# Side-chain swaps in a nanobody against a bacterial protein

The target is a bacterial protein annotated as a predicted transcriptional regulator, possibly just one domain of it. The binder is a 125-residue nanobody.

Target sequence: MNTNIKLNNRLKVARAELNISQGQLASMAGVSRQTISSIETGQYCPSAKLALILSKCLQKNFEDLFYLEEE

Starting design: QVQLVESGGGSVQAGGSLRLSCAASGKTSGLAAMGWFRQAPGKEREGVAALLVFTGNTYYADSVKGRFTVSLDNAKNTVYLQMNSLKPEDTALYYCAARKPSDSDNYLDPDYAYWGQGTQVTVSA

A model of the two together, with the target as the first chain:
């Protein structure tokens, strides 16, 4: 049984649907572009507050944007 | 596509207060930030205060920190600037501005897409 669970996301797809860059999303959310990049690549797990803010920025339900995955 | 209308300007003695209002109309759903800028005669336009629509985070010029407060009423699509402890140096034409998503993290940079007509604030000694 795999004991490693990670938070995955569809940020890149959602940004593409709105035609906005990582920098633009970062600016909307009040964080750095590198923060957005690290979340998208899975290097950083965002806080619940930030994840909900990103969902608002991208006009998505949280569950459509973030999900758990076993590694 | 977005119209911004400022109000609340006027004349006041030093130490006084004024509250500016800016009503936004049109396609406001695409806005990411709203801000207040000012320009005194013979000077460049400078950022005073800004607010991020999605977070409520606020940013202020050093010259107004502790005296000015920016706020947003989402229901009325109206941003306010409460100006307390006014000084003669605050005399200027005050503009409301709104920004679409931008790569810039400088929210007081006058690189905004939409601008109001301005409202005059005059502070006498």
């Amino acid at each position: 049984m795999n004991t490693n669970i990670k938070l995955n996301n569809r940020l890149k797809v959602a940004r593409a649907e709105l035609n906005i860059s990582q920098g633009q999303l970062a600016s909307m959310a009040g964080v750095s572009r590198q923060t957005i990049s690290s979340i998208e690549t899975g290097q950083y797990c965002p806080s619940a507050k930030l994840a909900l803010i990103l969902s608002k920025c991208l006009q998505k339900n949280f569950e459509d944007l973030f999900y758990l995955e076993e590694e | 596509q977005v119209q911004l209308v400022e109000s609340g300007g006027g004349s006041v003695q030093a130490g006084g207060s004024l509250r500016l209002s800016c009503a936004a109309s049109g396609k406001t759903s695409g806005l990411a930030a709203m801000g207040w800028f000012r320009q005194a005669p013979g000077k460049e336009r400078e950022g005073v205060a800004a607010l991020l629509v999605f977070t409520g985070n606020t940013y202020y010029a050093d010259s107004v920190k502790g005296r000015f407060t920016v706020s947003l009423d989402n229901a009325k699509n109206t941003v306010y600037l409460q100006m307390n402890s006014l000084k003669p140096e605050d005399t200027a034409l005050y503009y409301c501005a709104a920004r679409k998503p931008s790569d810039s993290d400088n929210y007081l940079d006058p690189d905004y897409a939409y601008w109001g007509q301005g409202t005059q604030v005059t502070v006498s000694a």

All structures and outcomes here are computed predictions, and none has been tested experimentally. Residues are numbered sequentially along each chain, not by an antibody scheme.

The starting design sits on a largely helical surface. In the binder's CDR2 loop, Phe54 rests against the target's Met28, Lys56 and Cys57, and Thr55 against Ala29 and Ile53. In CDR3, Pro101 lies on the target's Gln24 and Met28, with its backbone hydrogen-bonded to Gln24. The binder's Ser102, Ser104 and Tyr107 hydrogen-bond with the target's Ser27, while Asp103 reaches Ser21, Gly23 and Gln24.

Each new design is built on the incumbent, the best design so far, and compared with it.

## G30R+D103E

What does G30R+D103E do to binding?

Result: It enhances predicted binding. In the binder's CDR1, Gly30 has no lasting contact, whereas the long Arg30 hydrogen-bonds to the backbone of the target's Leu18. Glu103 keeps aspartate's bond to the target's Ser21 and its contact with Gly23, but gives up the bond to the Gln24 backbone. The added reach may help, though neither swap can be credited alone. Both carry forward.

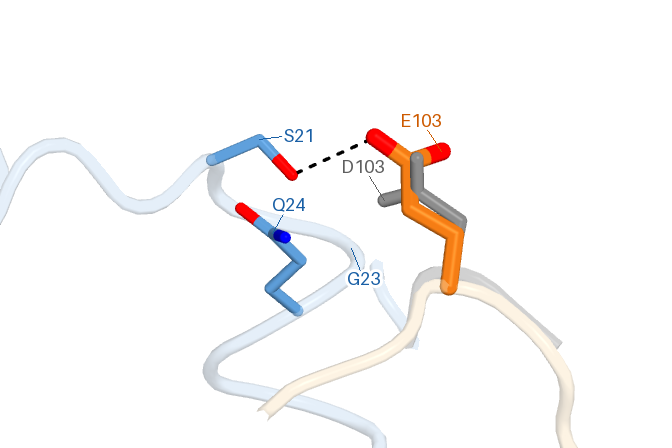
D103E beside the target's Ser21, Gly23 and Gln24, with the old side chain gray, the new one orange and target residues blue. Only one of the repeated predictions is pictured each time, with dashes for its possible hydrogen bonds; the text goes by what most predictions agree on, which may be fewer bonds.

## L52P+S102E

Can I order L52P+S102E without worrying about losing binding?

Result: No, predicted binding drops sharply. In the incumbent, Leu52 in CDR2 only grazes the target's Ser27, Met28 and Gly30, and the Ser102 backbone bonds to Ser27. The variant cannot be placed reliably on the target. Proline may distort CDR2, or glutamate may fit poorly in CDR3.

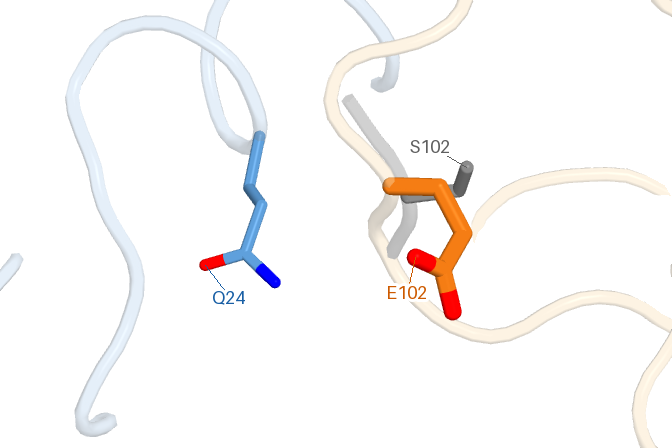
S102E near the target's Gln24.

## P101F

How would P101F change the binder's engagement with the target?

Result: It greatly weakens predicted engagement. Phenylalanine covers the target's Ile20, Gln24 and Met28, as the incumbent's proline does, but the backbone bond to Gln24 disappears, along with Arg30's bond to the target's Leu18. Proline's ring restricts the backbone and may hold CDR3 in a shape that fits.

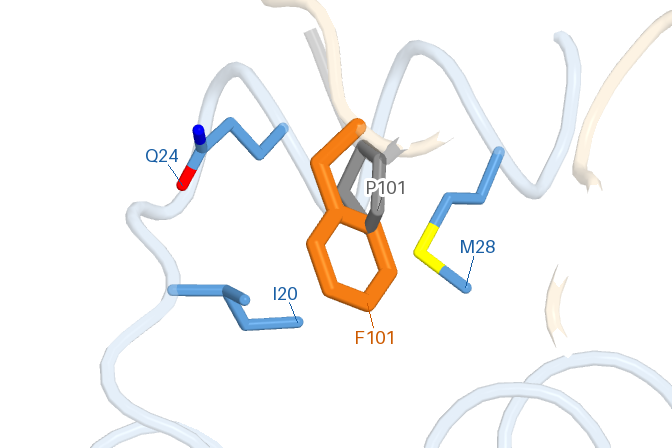
P101F with the target's Ile20, Gln24 and Met28.

## F54L+S102A

If you tried F54L+S102A, what outcome would you anticipate?

Result: A large decline in predicted binding. Leu54 keeps the target's Cys57 but loses Met28 and Lys56. Ala102 retains the bond to the target's Ser27, which uses the binder's backbone. Elsewhere, the binder's Tyr107 settles against Ser27, but Arg30 and Ser104 lose their hydrogen bonds. The smaller side chain at 54 is a plausible cause, although this pair cannot establish that.

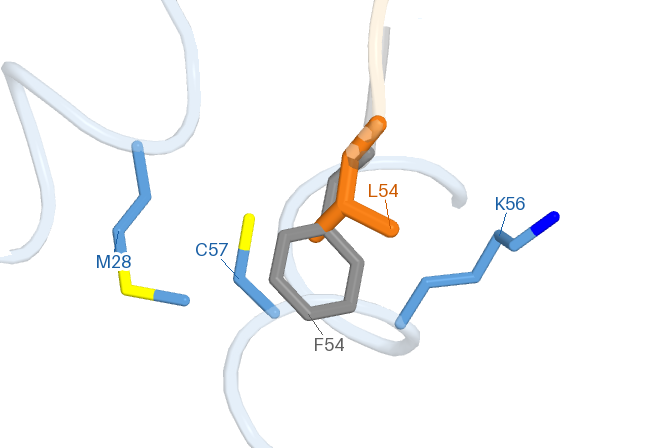
F54L with the target's Met28, Lys56 and Cys57.

## P101R

What does P101R do to binding?

Result: It severely impairs predicted binding. No dependable binding arrangement emerges, so arginine's contacts are unknown. A long, charged side chain probably suits neither the loop's shape nor the target's nonpolar Ile20 and Met28, where proline sits.

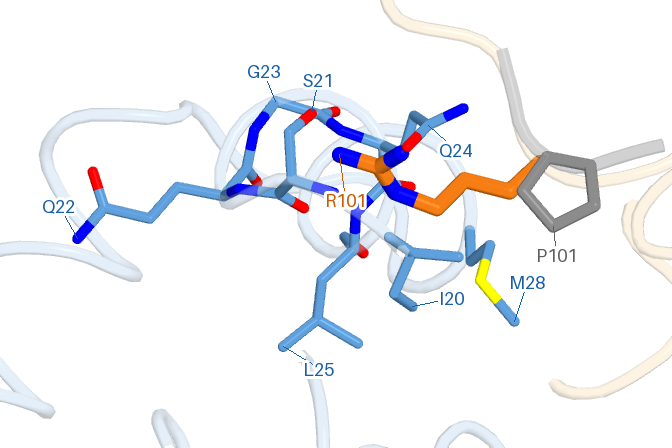
P101R laid onto the earlier design's pose, with the target's Ile20 through Leu25 and Met28.

## S104L

Can I order S104L and expect to keep binding?

Result: No, binding is predicted to drop. Leucine preserves serine's backbone bond to the target's Ser27 and adds no contact, so the contacts do not explain the loss. A greasy side chain with nothing to cover may simply suit this CDR3 position less well.

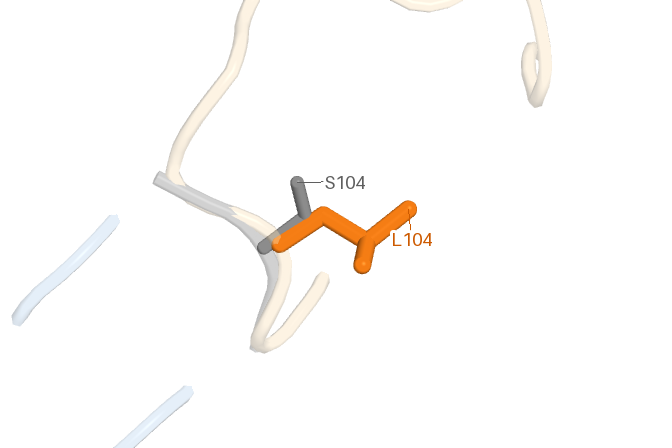
S104L, with no target residue close enough to be drawn.

## D105H

How would D105H change engagement with the target?

Result: It strengthens predicted engagement. The binder's Asp105 has no persistent partner, but histidine lies against the target's Ala26 and Ser27 and hydrogen-bonds to the backbone of Val31. Its ring offers both a flat face and polar nitrogens, which probably suits this spot where a helix gives way to a loop. D105H joins G30R+D103E in the incumbent.

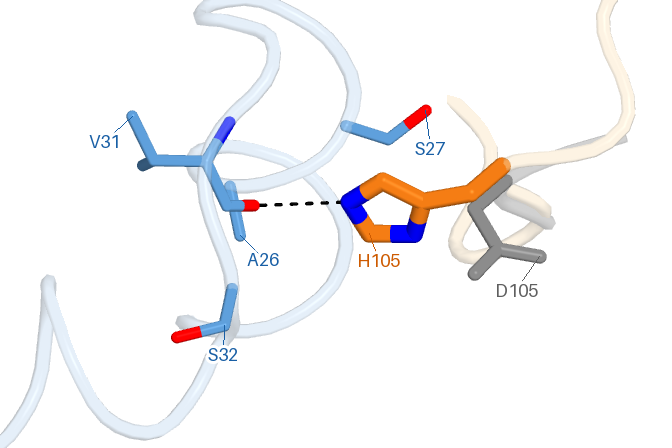
D105H with the target's Ala26, Ser27, Val31 and Ser32.

## F54L

What outcome would you anticipate from F54L alone?

Result: A steep decline in predicted binding. Leucine again touches only the target's Cys57, giving up Met28 and Lys56, and this time no other swap shares the blame. Being hydrophobic seems insufficient here: the broad aromatic ring apparently spans a patch that leucine cannot fill.

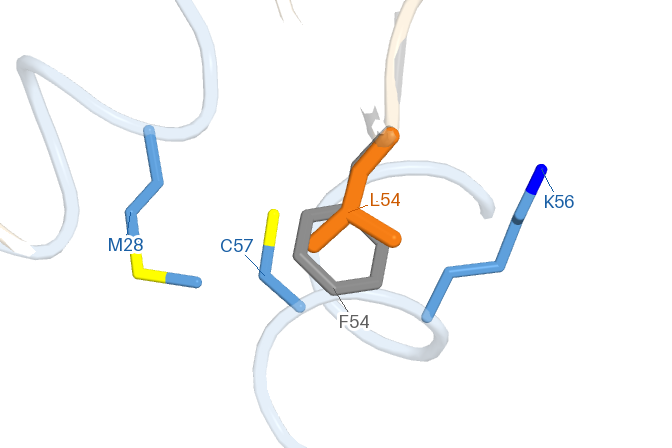
F54L beside the target's Met28, Lys56 and Cys57.

## P101D+Y107R

What does P101D+Y107R do to binding?

Result: It badly impairs predicted binding. The pair puts charges in place of the proline over the target's Ile20 and Met28 and the tyrosine bonded to the Ser27 backbone. The binder's placement becomes uncertain. The result fits the earlier losses at 101, but either swap could contribute.

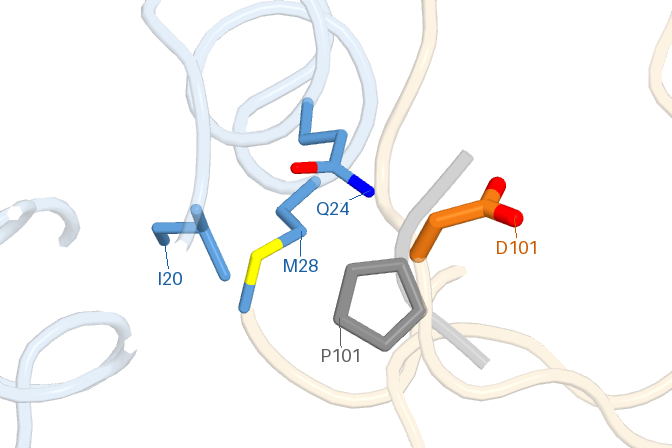
P101D laid onto the earlier design's pose, with the target's Ile20, Gln24 and Met28.

## E103D+H105G

Can I order E103D+H105G without worrying about losing binding?

Result: No, predicted binding falls a long way. Asp103 keeps the target's Ser21 and Gly23 and trades glutamate's close contact with Gln24 for a bond to that residue's backbone. Gly105 forfeits histidine's hold on the target's Ala26, Ser27 and Val31. That looks like the larger cost, and glycine may also loosen the loop, but the effects are not separated.

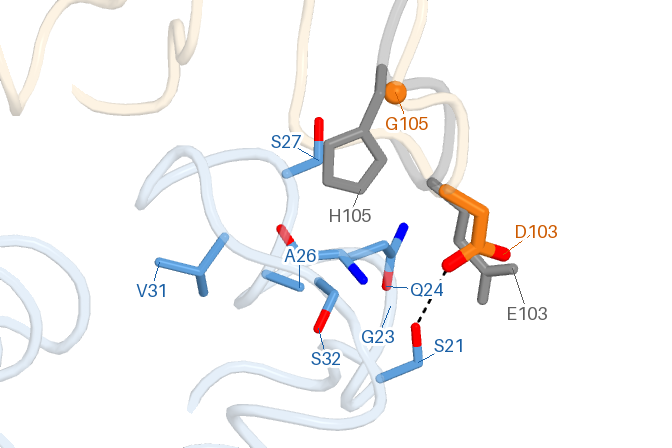
E103D+H105G with the target's Ser21, Gly23, Gln24, Ala26, Ser27, Val31 and Ser32.

## F54L+H105I

How would F54L+H105I change engagement with the target?

Result: It markedly weakens predicted engagement. Leu54 reaches the target's Lys56 and Cys57 but still misses Met28. Ile105 touches Ser27, loses Ala26 and has no polar group to bond to Val31. The binder's Glu103 also slips off Gln24. Since F54L is costly alone, isoleucine's share is unclear.

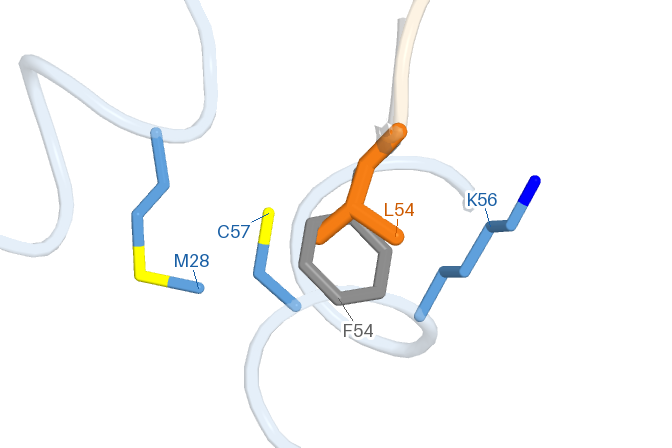
F54L with the target's Met28, Lys56 and Cys57.

## N57E

If you tried N57E, what would you anticipate?

Result: Essentially no change in predicted binding. The binder's Asn57, in CDR2, has no regular contact, and glutamate merely brushes the target's Ala29 and Gly30. Neither offers a charged partner, so this position at the rim seems to have little to gain. The incumbent keeps asparagine.

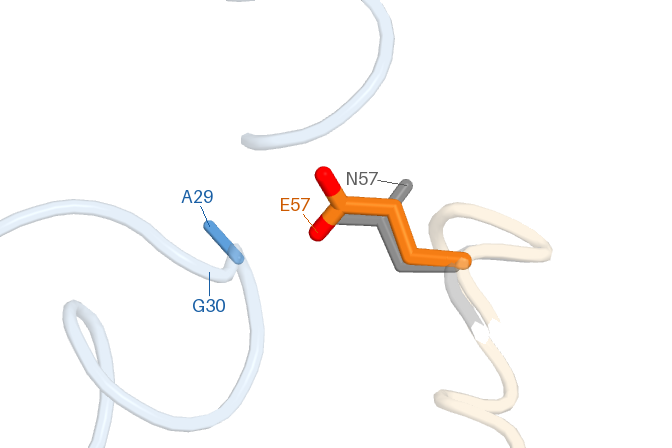
N57E near the target's Ala29 and Gly30.

## P101L

What does P101L do to binding?

Result: It impairs predicted binding. Leucine still covers the target's Ile20, Gln24 and Met28 but lacks the backbone bond to Gln24. The setback is milder than with phenylalanine or arginine, which suggests that a moderate nonpolar side chain suits the surface but cannot reproduce proline's backbone geometry.

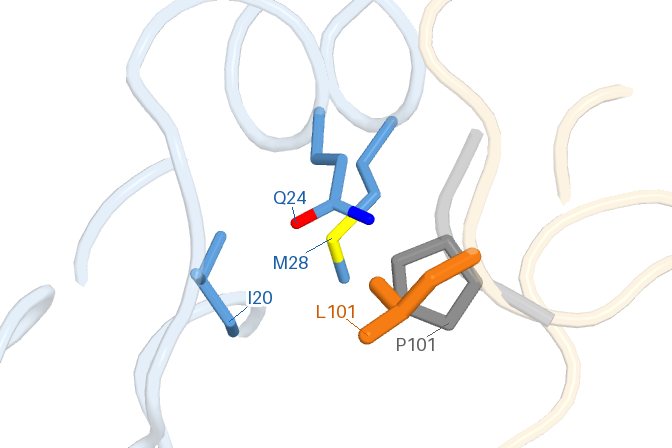
P101L with the target's Ile20, Gln24 and Met28.

## P101Y+Y107R

Can I order P101Y+Y107R and expect to keep binding?

Result: No, a large drop is predicted. Tyr101 lies on the same target residues as proline, without the bond to Gln24, while Arg107 preserves the bond to the target's Ser27 backbone. The binder's His105 loses its contacts with Ala26 and Val31. This suggests a shift in CDR3, which either swap could cause.

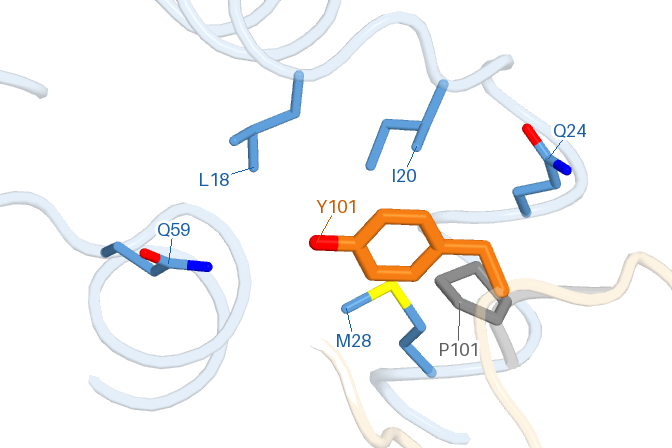
P101Y with the target's Leu18, Ile20, Gln24, Met28 and Gln59.

## P101N+H105L

How would P101N+H105L change engagement with the target?

Result: It weakens predicted engagement drastically. The model finds no trustworthy fit. Asparagine lacks proline's rigid, nonpolar ring, and leucine lacks the nitrogens that let histidine bond to the target's Val31, so the binder may lose its grip in both places.

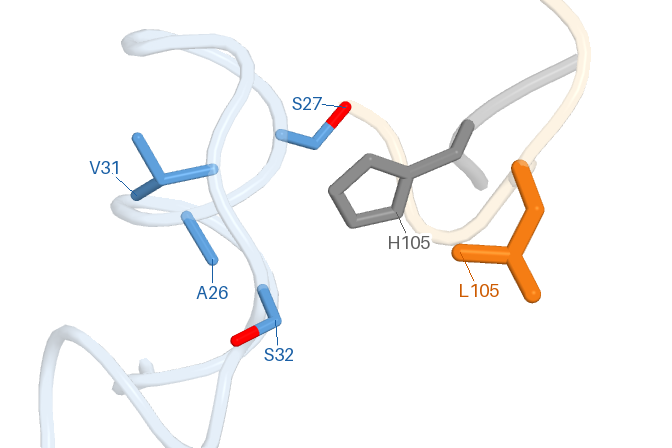
H105L laid onto the earlier design's pose, with the target's Ala26, Ser27, Val31 and Ser32.

## T55P

If you tried T55P, what would you anticipate?

Result: Predicted binding stays about the same. Proline nestles against the target's Ala29 and Ile53 just as threonine does. This nonpolar spot appears to accept a compact side chain with or without a hydroxyl. The incumbent keeps threonine.

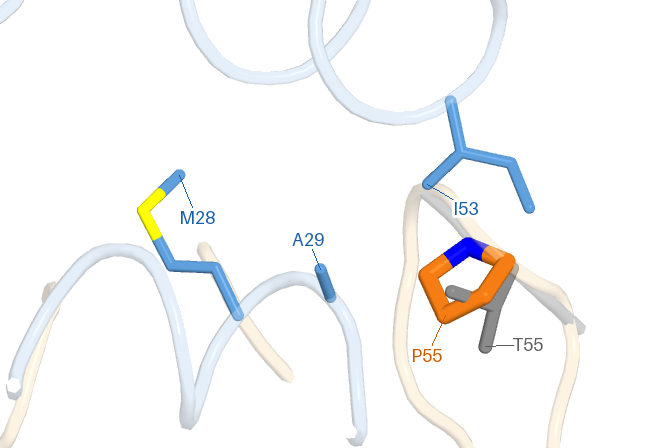
T55P with the target's Met28, Ala29 and Ile53.

## T55R

What does T55R do to binding?

Result: It impairs predicted binding. Arginine stays on the target's Ile53 and replaces threonine's snug contact with Ala29 by hydrogen bonds to the backbones of Ala29 and Gly30. Those bonds probably fail to repay the cost of fitting a long, charged side chain where compact ones do well.

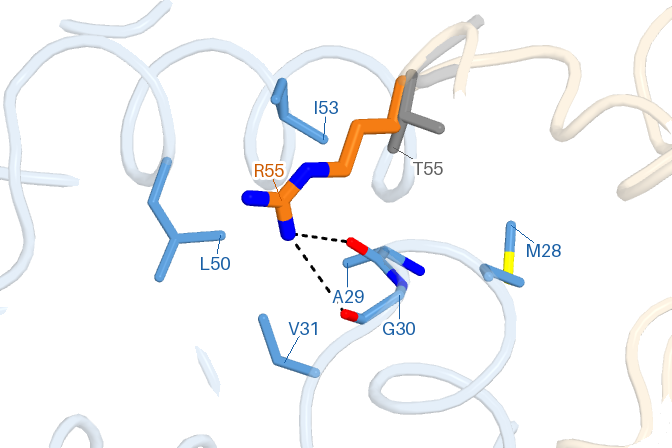
T55R with the target's Met28 through Val31, Leu50 and Ile53.

## Y107H

Can I order Y107H without worrying about losing binding?

Result: No, predicted binding drops. Tyrosine hydrogen-bonds to the backbone of the target's Ser27, whereas the shorter histidine only skims that residue. The binder's His105 also loses its bond to Val31. Tyrosine's reach may therefore help steady this stretch of CDR3.

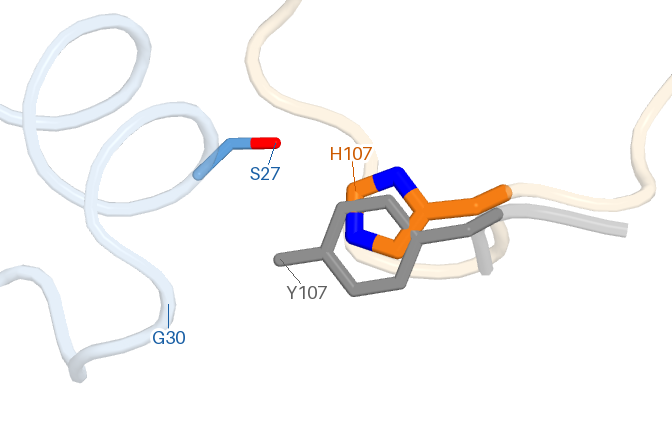
Y107H with the target's Ser27 and Gly30.

## The best design

The best design carries G30R+D103E+D105H. It is predicted to bind far better than the starting design, and its interface is modelled with confidence.

Final sequence: QVQLVESGGGSVQAGGSLRLSCAASGKTSRLAAMGWFRQAPGKEREGVAALLVFTGNTYYADSVKGRFTVSLDNAKNTVYLQMNSLKPEDTALYYCAARKPSESHNYLDPDYAYWGQGTQVTVSA

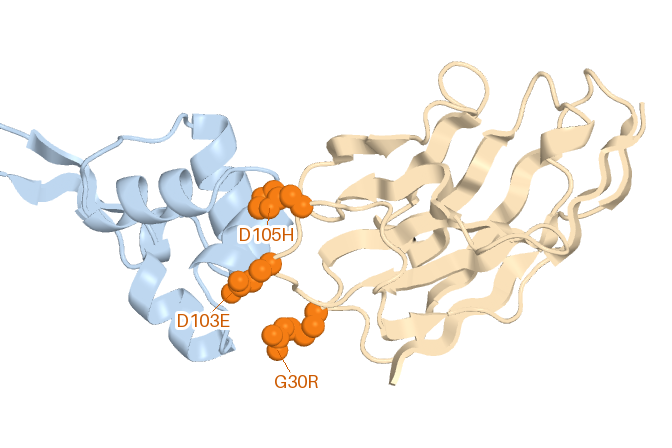
The whole final complex, with the target pale blue, the binder pale orange and side chains that differ from the start as orange spheres.

## What this target wants from a binder

The predictions favor a binder that covers the target's Met28 with nonpolar rings and surrounds Ser27 with hydrogen bonds. Binder position 54 does best with a broad aromatic side chain spanning Met28, Lys56 and Cys57. Position 101 does best with proline, which outperforms every replacement tried. Histidine at 105 supplies both close contact and a bond to the target's Val31 backbone, and tyrosine at 107 reaches the Ser27 backbone.

Around this core, the predictions favor a compact threonine or proline at binder position 55, and serine over leucine at 104. Arg30 and Glu103 are favored as a pair, their separate contributions unknown. Position 57 accepts asparagine or glutamate.

The swaps to avoid, on these predictions, are replacing Pro101, shrinking Phe54 or Tyr107, and putting arginine at 55. Designs that give up His105 or Ser102 also fare poorly, though always with another swap present. A new hydrogen bond or a larger hydrophobic side chain does not by itself improve predicted binding.